Mutating a helical minibinder against larval cuticle protein III/IV

A tyrosine touched by both binder helices marked the site on the target, larval cuticle protein III/IV of Drosophila miranda. Every structure here was computed, and every verdict on binding was drawn from those models, with nothing measured.

Target sequence: NENAEVKELVNEVNPDGFKTVVSLSDGSASQASGDVHGNIDGVFEWVSPEGVHVRVAYKADENGYQPSSDLLPVAPPIPEAILKSLAWIEAHPSKE

Starting binder, 87 residues: GLSDEEFAEAFIEASFELADFVEEEAKKEGLSRFHAAKVLALALKLLFILMKMGVSPEEALRKAKEEAREMIERLAREAREAREENN

This is the structural model for those sequences.
């Protein structure tokens, strides 16, 4: 069917960081970069069947993985109970 | 397959689980934050690629977790070997 294929794939790793890039045959693409401290900025992009450009951005840092998208009116739909559980687990690690 | 909204929601949901998995596994193996970040970025990229290739979100997530675990184990083994050679 309408399966995408990889057109370009780049991975660069050096002492001060990394960068990864991919582009697919259907126009989908992604890139991400990170530093030696473990901070990441990244993005995934594609074009919908209706021709709308869709973008999902994310960050990762000491506060965790934080995705966002213009298609989502607010933060991703994570149930409040799950958010509370994640915060509780972080405050009460199972291993000491 | 999926509409752009359904794809974005499925991808984001799977990406949260993948990020948790990578964080937990990297901590268990004592990986540096730099290596853990690299594994996460590469695993997320694989998840994206697989889903765009038509793999179901559940199967794509399983594959991405498997690859992330292998990367973590390899990096952890290399770090132990480097310590042994230095002392």
């Amino acid at each position: 069917n309408e399966n995408a294929e990889v057109k370009e794939l780049v991975n660069e790793v050096n002492p001060d960081g990394f960068k990864t890039v991919v582009s697919l045959s259907d126009g989908s693409a992604s890139q991400a970069s990170g530093d030696v401290h473990g901070n990441i900025d990244g993005v995934f992009e594609w074009v919908s069947p209706e021709g709308v450009h869709v973008r999902v951005a994310y960050k990762a840092d000491e506060n965790g993985y934080q995705p966002s998208s213009d298609l989502l009116p607010v933060a991703p739909p994570i149930p409040e109970a799950i958010l509370k559980s994640l915060a509780w687990i972080e405050a009460h690690p199972s291993k000491e | 397959g999926l509409s752009d909204e359904e794809f974005a929601e499925a991808f984001i949901e799977a990406s949260f689980e993948l990020a948790d998995f990578v964080e937990e596994e990297a901590k268990k193996e004592g990986l540096s934050r730099f290596h853990a970040a690299k594994v996460l970025a590469l695993a997320l990229k694989l998840l994206f690629i697989l889903m765009k290739m038509g793999v179901s979100p559940e199967e794509a997530l399983r594959k991405a977790k498997e690859e992330a675990r292998e990367m973590i184990e390899r990096l952890a083994r290399e770090a132990r070997e480097a310590r042994e050679e230095n002392n």

That tyrosine was target Y65. The binder's helix 1 ran past it and over target F44, W46, V56 and P67, while helix 2 crossed the strands bearing target F18, T20, V22 and S28. Each step mutated the parent, the best design up to then, and was compared with it.

Step 1 made L42N, K45D and M53Q in helix 2, and predicted binding was stronger. The shorter D45 traded lysine's hydrogen bond to target N11 for one to S30 and kept the bond to T20, both hydroxyl partners that suit a carboxylate. Q53 bonded to the backbone of target A4, which methionine had only grazed, while position 42 stayed marginal. All three were carried forward, their separate shares unknown.

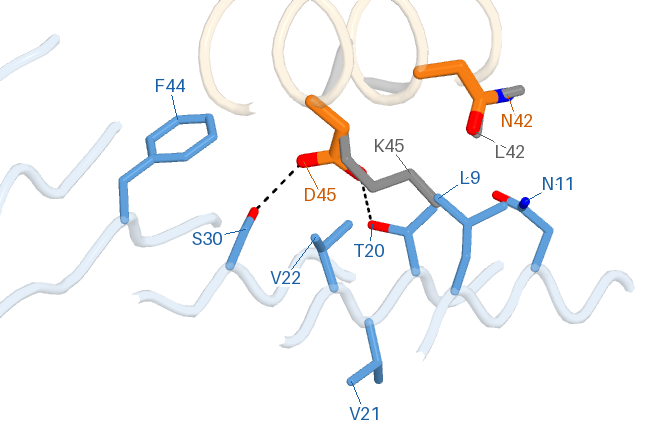
Binder K45D and L42N near target N11, T20 and S30, with old side chains gray, new ones orange and target residues blue. The close-ups each come from a single predicted structure, whose polar contacts are dashed; the discussion ignores those that don't recur across predictions.

Step 2, with I12F, S15W and A19F in helix 1, came out behind in the prediction. F12 exchanged target P67 for P73, W15 added target Y58, and F19 added target G64. However, binder A8 lost target W46 and binder F16 lost target P67, suggesting that the extra rings displaced the helix.

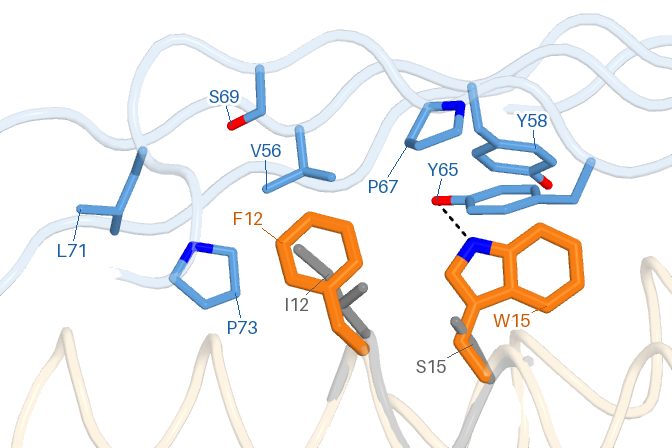
Binder I12F and S15W beside target V56, Y58, Y65 and P67.

Step 3 paired S15W with A19L and was strongly disfavored by the calculation. W15 lay against target Y65 without serine's hydrogen bond, and L19 lost alanine's contact with that ring. Earlier turns of helix 1 let go of target W46, S48 and V56. Small residues probably allowed a closer approach to the tyrosine.

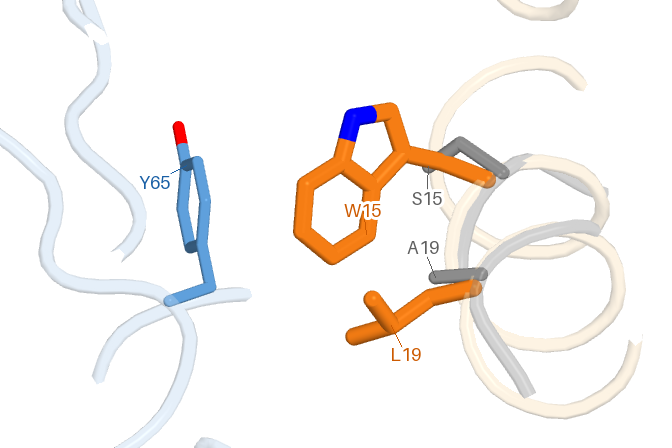
Binder S15W and A19L at target Y65, with the old binder laid onto the new pose.

In step 4, D4S and K52R were computed to be favorable. R52, in helix 2, kept lysine's contacts with target L24, S28 and W46, and added a salt bridge to D26 and a hydrogen bond to S28. S4, early in helix 1, kept only its bond to target W46, but removed a negative charge near target E50. Either electrostatic change could have helped, and both entered the parent.

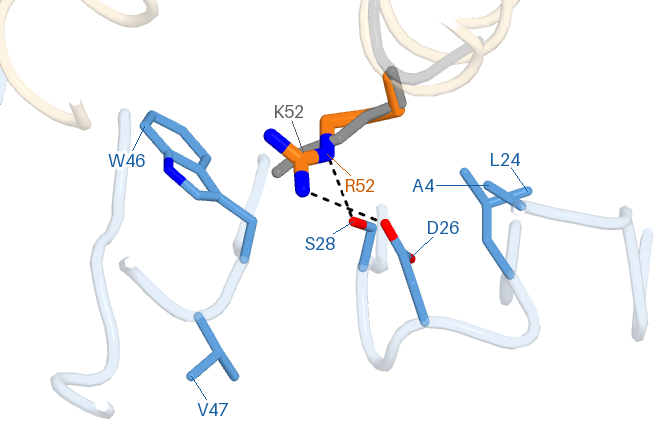
Binder K52R among target L24, D26, S28 and W46.

Step 5 introduced F16Y and N42Q, which were predicted to strengthen binding. Y16 rested on target Y65 and P67 as phenylalanine had. The longer Q42 reached target N11, previously just brushed, and binder F11 gained target V56. A closer fit was plausibly responsible, and both mutations were kept.

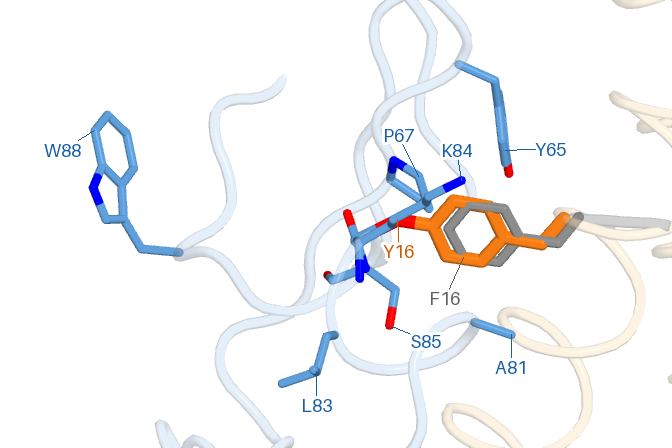
Binder F16Y alongside target Y65 and P67.

Step 6 combined D45Q with F48W, and predicted binding was much weaker. Q45 still touched target V22 but bonded to neither T20 nor S30. W48 spread onto target L24 and S30, while binder I49 lost target L24 and binder R52 lost its bond to target S28. The broader ring apparently did not repay the lost polar contacts.

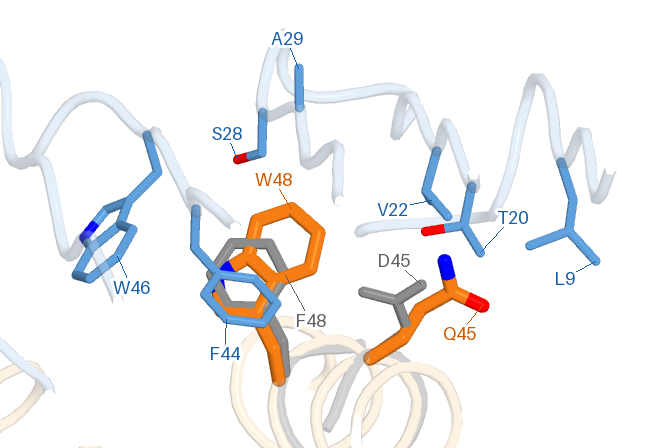
Binder F48W and D45Q over target T20, V22, F44 and W46.

Step 7 tried E5Y, S15M and I49W and came out far behind in the prediction. Y5 settled against target L72, and M15 touched more of the hydrophobic surface around target Y65 without bonding to it. W49 left target V6 and bonded to target S30, a partner of binder D45, which lost its bond to target T20. Crowding of that polar patch or of position 15 may have been the cost.

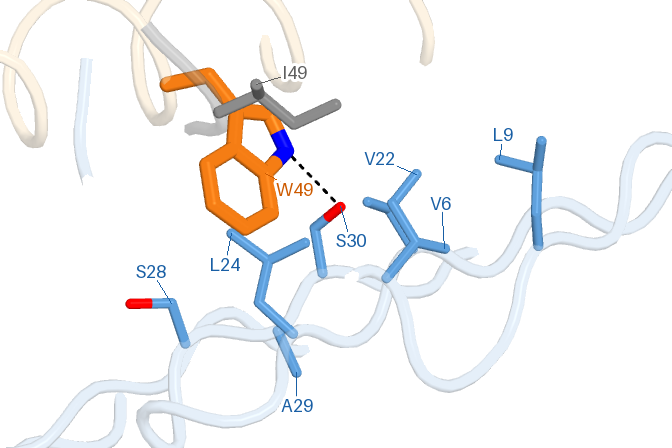
Binder I49W near target V6, V22, L24 and S30.

In step 8, A37G, D45Q and Q53M were computed to be highly unfavorable. G37 largely withdrew from target F18, G38 and I40. Q45 again lacked the bonds to target T20 and S30, and M53 had no amide to offer the backbone of target A4. Undoing the hydrogen bonds from step 1 was a likely cause.

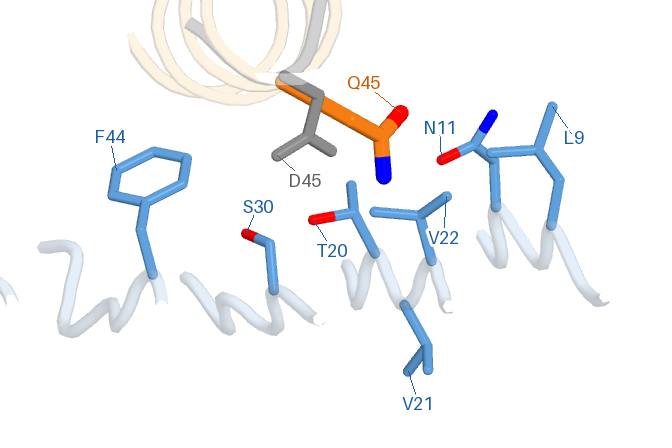
Binder D45Q facing target T20, V22 and S30.

Step 9, Y16L with A37G, was predicted to weaken binding. L16 still met target Y65 and P67, though without an aromatic face. G37 gave up alanine's snug contacts near target F18, and binder L40 lost target I40. Thinner packing on both helices may have added up.

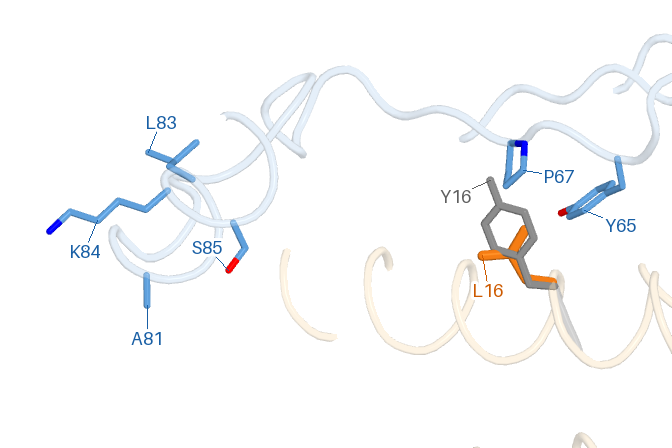
Binder Y16L next to target Y65 and P67.

Step 10, A37G with K38N, came out slightly ahead in the prediction. N38 stayed against target F18 and made a hydrogen bond to target N11 that lysine had not. Glycine again loosened the packing around target I40, so the new bond was the likelier benefit, although it was not isolated. Both mutations joined the parent.

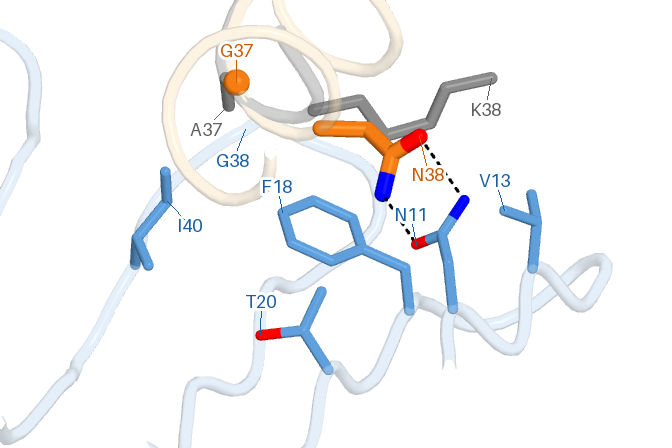
Binder K38N and A37G around target N11, F18 and I40.

Step 11 made F11L, I12N and L44M and left predicted binding about unchanged. L11 held target F44 but lost V56, and M44 kept leucine's aromatic neighbors. N12 also left target V56 and bonded to target Y65, as binder S15 stopped doing so. A new salt bridge from binder R33 to target E62 may have offset the losses. The parent stayed.

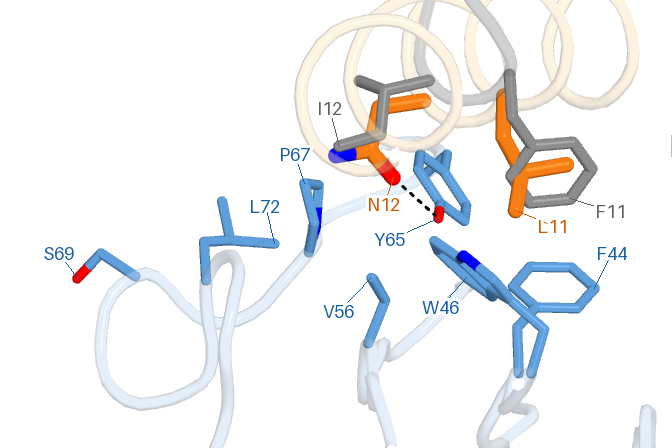
Binder I12N and F11L by target F44, V56, Y65 and P67.

With Y16L, K27R and Q42N, step 12 came out level in the prediction and was not adopted. L16 kept target Y65 and P67 but lost P79, and position 27 had no steady target contact either way. N42 gained a hydrogen bond to target N11 while binder D45 lost its bond to target T20, perhaps an even trade.

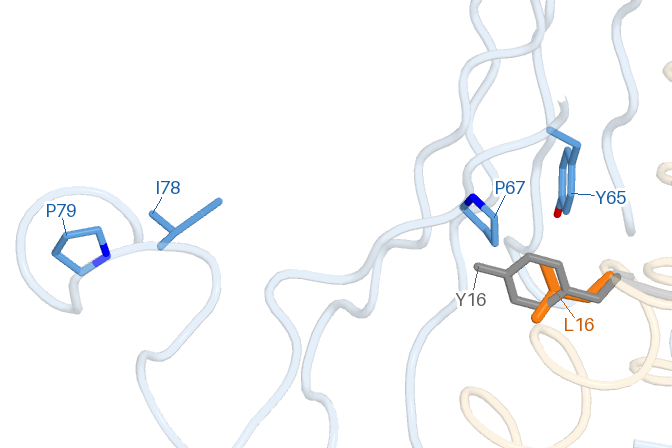
Binder Y16L with target Y65, P67 and P79.

Step 13 brought G37V and Q53R, which the calculation disfavored. V37 filled the space by target F18, G38 and I40, and R53 added a bond to the backbone of target E2. Meanwhile binder R33 moved its hydrogen bond from the backbone of target H37 to that of G38, and binder D45 lost its bond to target T20. The branched valine may have nudged helix 2.

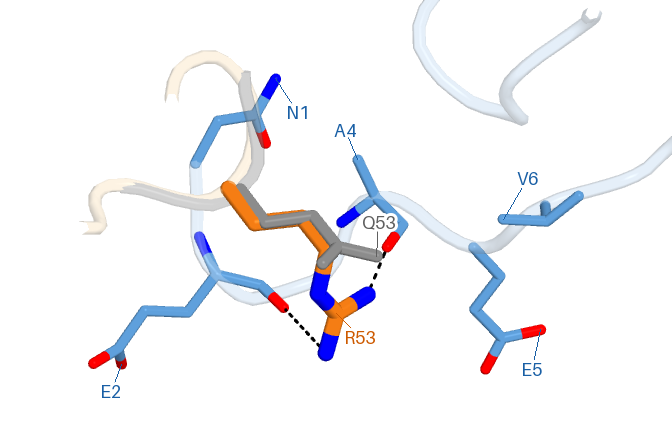
Binder Q53R near target E2 and A4.

In step 14, N38S and Q53F were predicted to weaken binding greatly. S38 still touched target F18 but no longer bonded to N11. F53 lay across target A4, E5, V6 and L24 without glutamine's backbone bond. The added nonpolar contact seemed a poor substitute for the two amides.

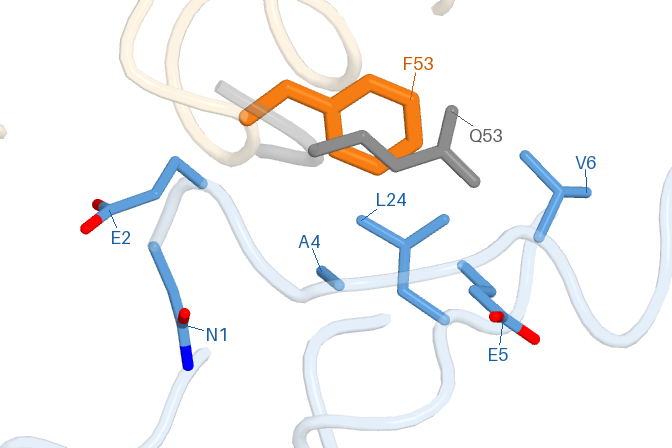
Binder Q53F against target A4, E5, V6 and L24.

Step 15 made E23A and Q42N and was computed to be neutral, so the parent remained. Position 23, in helix 1, had no lasting target contact before or after. As in step 12, N42 bonded to target N11 and binder D45 released target T20, suggesting that the latter bond was replaceable.

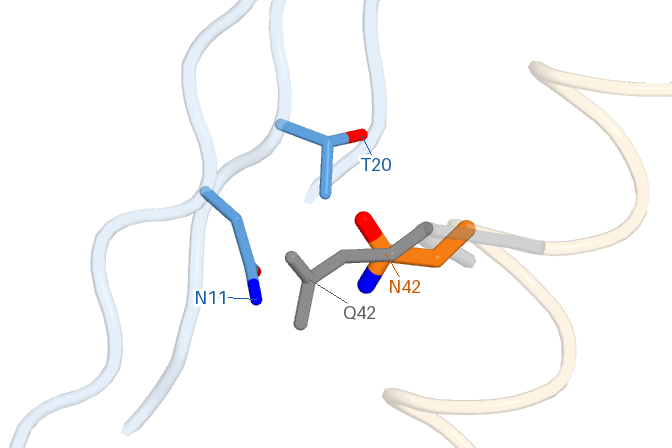
Binder Q42N beside target N11 and T20.

For step 16, F34K with A41Y, predicted binding was far weaker. F34 had nestled among target V13, G17, F18, D35 and V36, whereas lysine reached only target G38. Y41 touched target F18 and T20, and binder N38 lost both target N11 and F18. Removing one ring and wedging in another probably disrupted this end of helix 2.

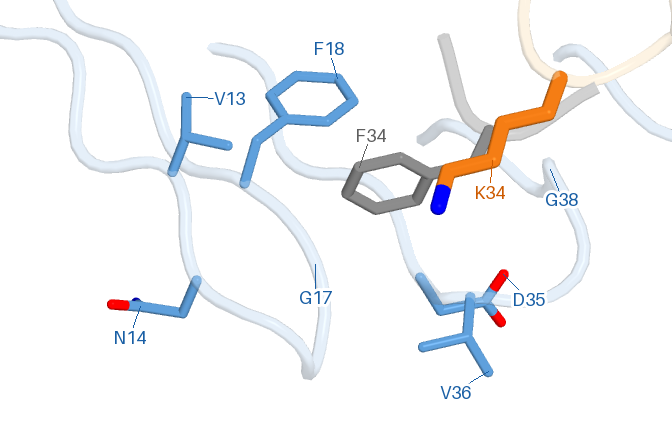
Binder F34K amid target V13, F18, V36 and G38.

Step 17 tested Y16F and G37T, a pair computed to be unfavorable. F16 kept target Y65 and P67 and exchanged P79 for A81 and S85. T37 pressed against target G38 and I40, and binder F11 lost target V56. The contacts gave no clear explanation, though threonine branches like the valine of step 13.

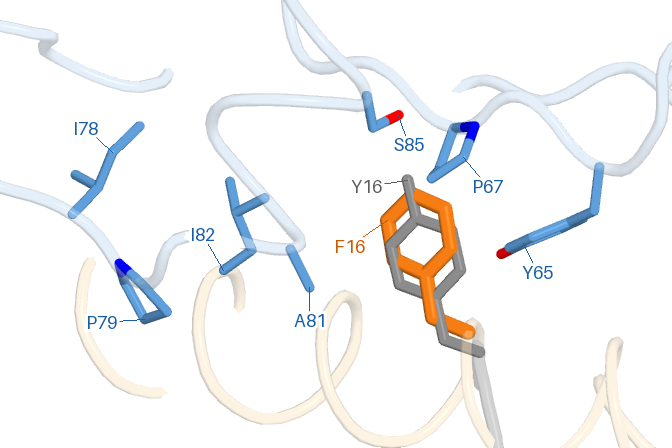
Binder Y16F near target Y65, P67, A81 and S85.

Step 18 combined Y16F, N38Y and D45Q and fell far behind in the prediction. F16 added target I78 and I82, and Y38 added target V13 while preserving the bond to N11. Q45 bonded to target T20 this time, but not to S30, a loss shared by every D45Q variant. Binder F34 also lost target V13, possibly displaced by the new tyrosine.

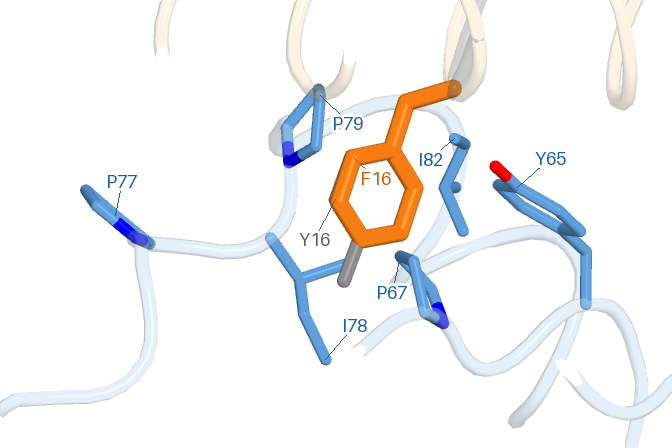
Binder Y16F with target Y65, P67, I78 and I82, the old binder laid onto the new pose.

Step 19, G37A with N38L, was neither favored nor disfavored by the calculation and was not kept. A37 restored contact with target F18, G38 and I40. L38 exchanged the hydrogen bond to target N11 for contact with V13. Nonpolar packing apparently balanced the polar loss.

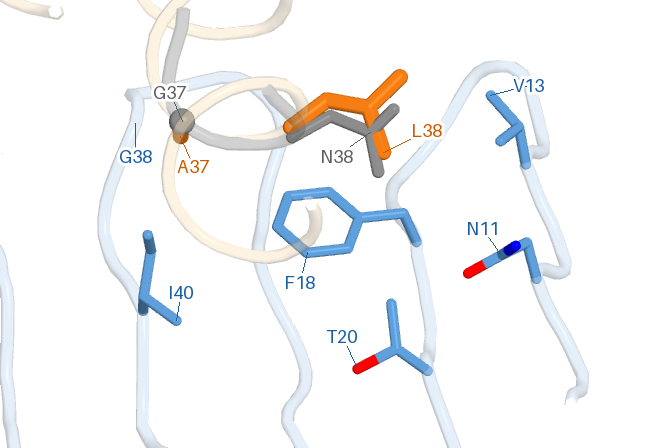
Binder N38L and G37A near target N11, V13, F18 and I40.

The best design overall was the parent from step 10, carrying D4S, F16Y, A37G, K38N, L42Q, K45D, K52R and M53Q. Its predicted binding was far stronger than that of the start, and its interface was modelled with confidence.

Final binder: GLSSEEFAEAFIEASYELADFVEEEAKKEGLSRFHAGNVLAQALDLLFILMRQGVSPEEALRKAKEEAREMIERLAREAREAREENN

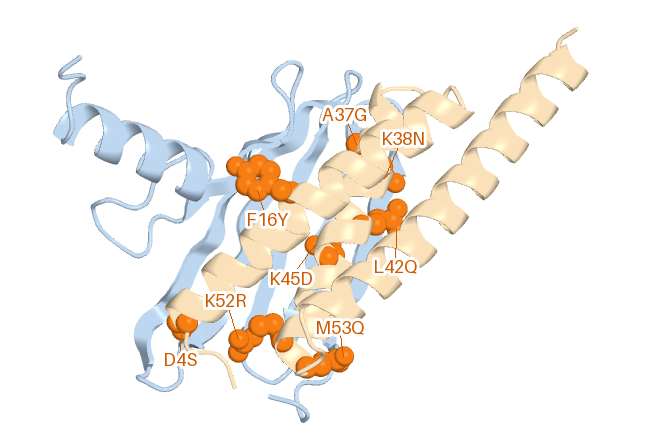
The final complex, with the target pale blue, the binder pale orange and side chains that differ from the start as orange spheres.

Because mutations always came in groups, preferences at single positions remained inferences. The predictions favored a hydrophobic binder face, with F7 and F48 on target W46, F11 and L44 on target F44, and F34 beside target F18. Along helix 2 they favored well-matched polar groups: D45 at the hydroxyls of target T20 and S30, R52 at target D26, Q53 at the backbone of target A4, and amides at 38 and 42 near target N11. On helix 1 they favored an uncharged residue at 4, small residues at 15 and 19 against target Y65, and tyrosine at 16.

In some combinations the calculation tolerated leucine at binder positions 11, 16 and 38, asparagine at 12, methionine at 44, and either glycine or alanine at 37. It disfavored designs that put glutamine at 45, replaced F34 or Q53, placed a branched residue at 37, or added bulk at 15, 19, 41, 48 or 49, even when the larger side chain touched more of the target.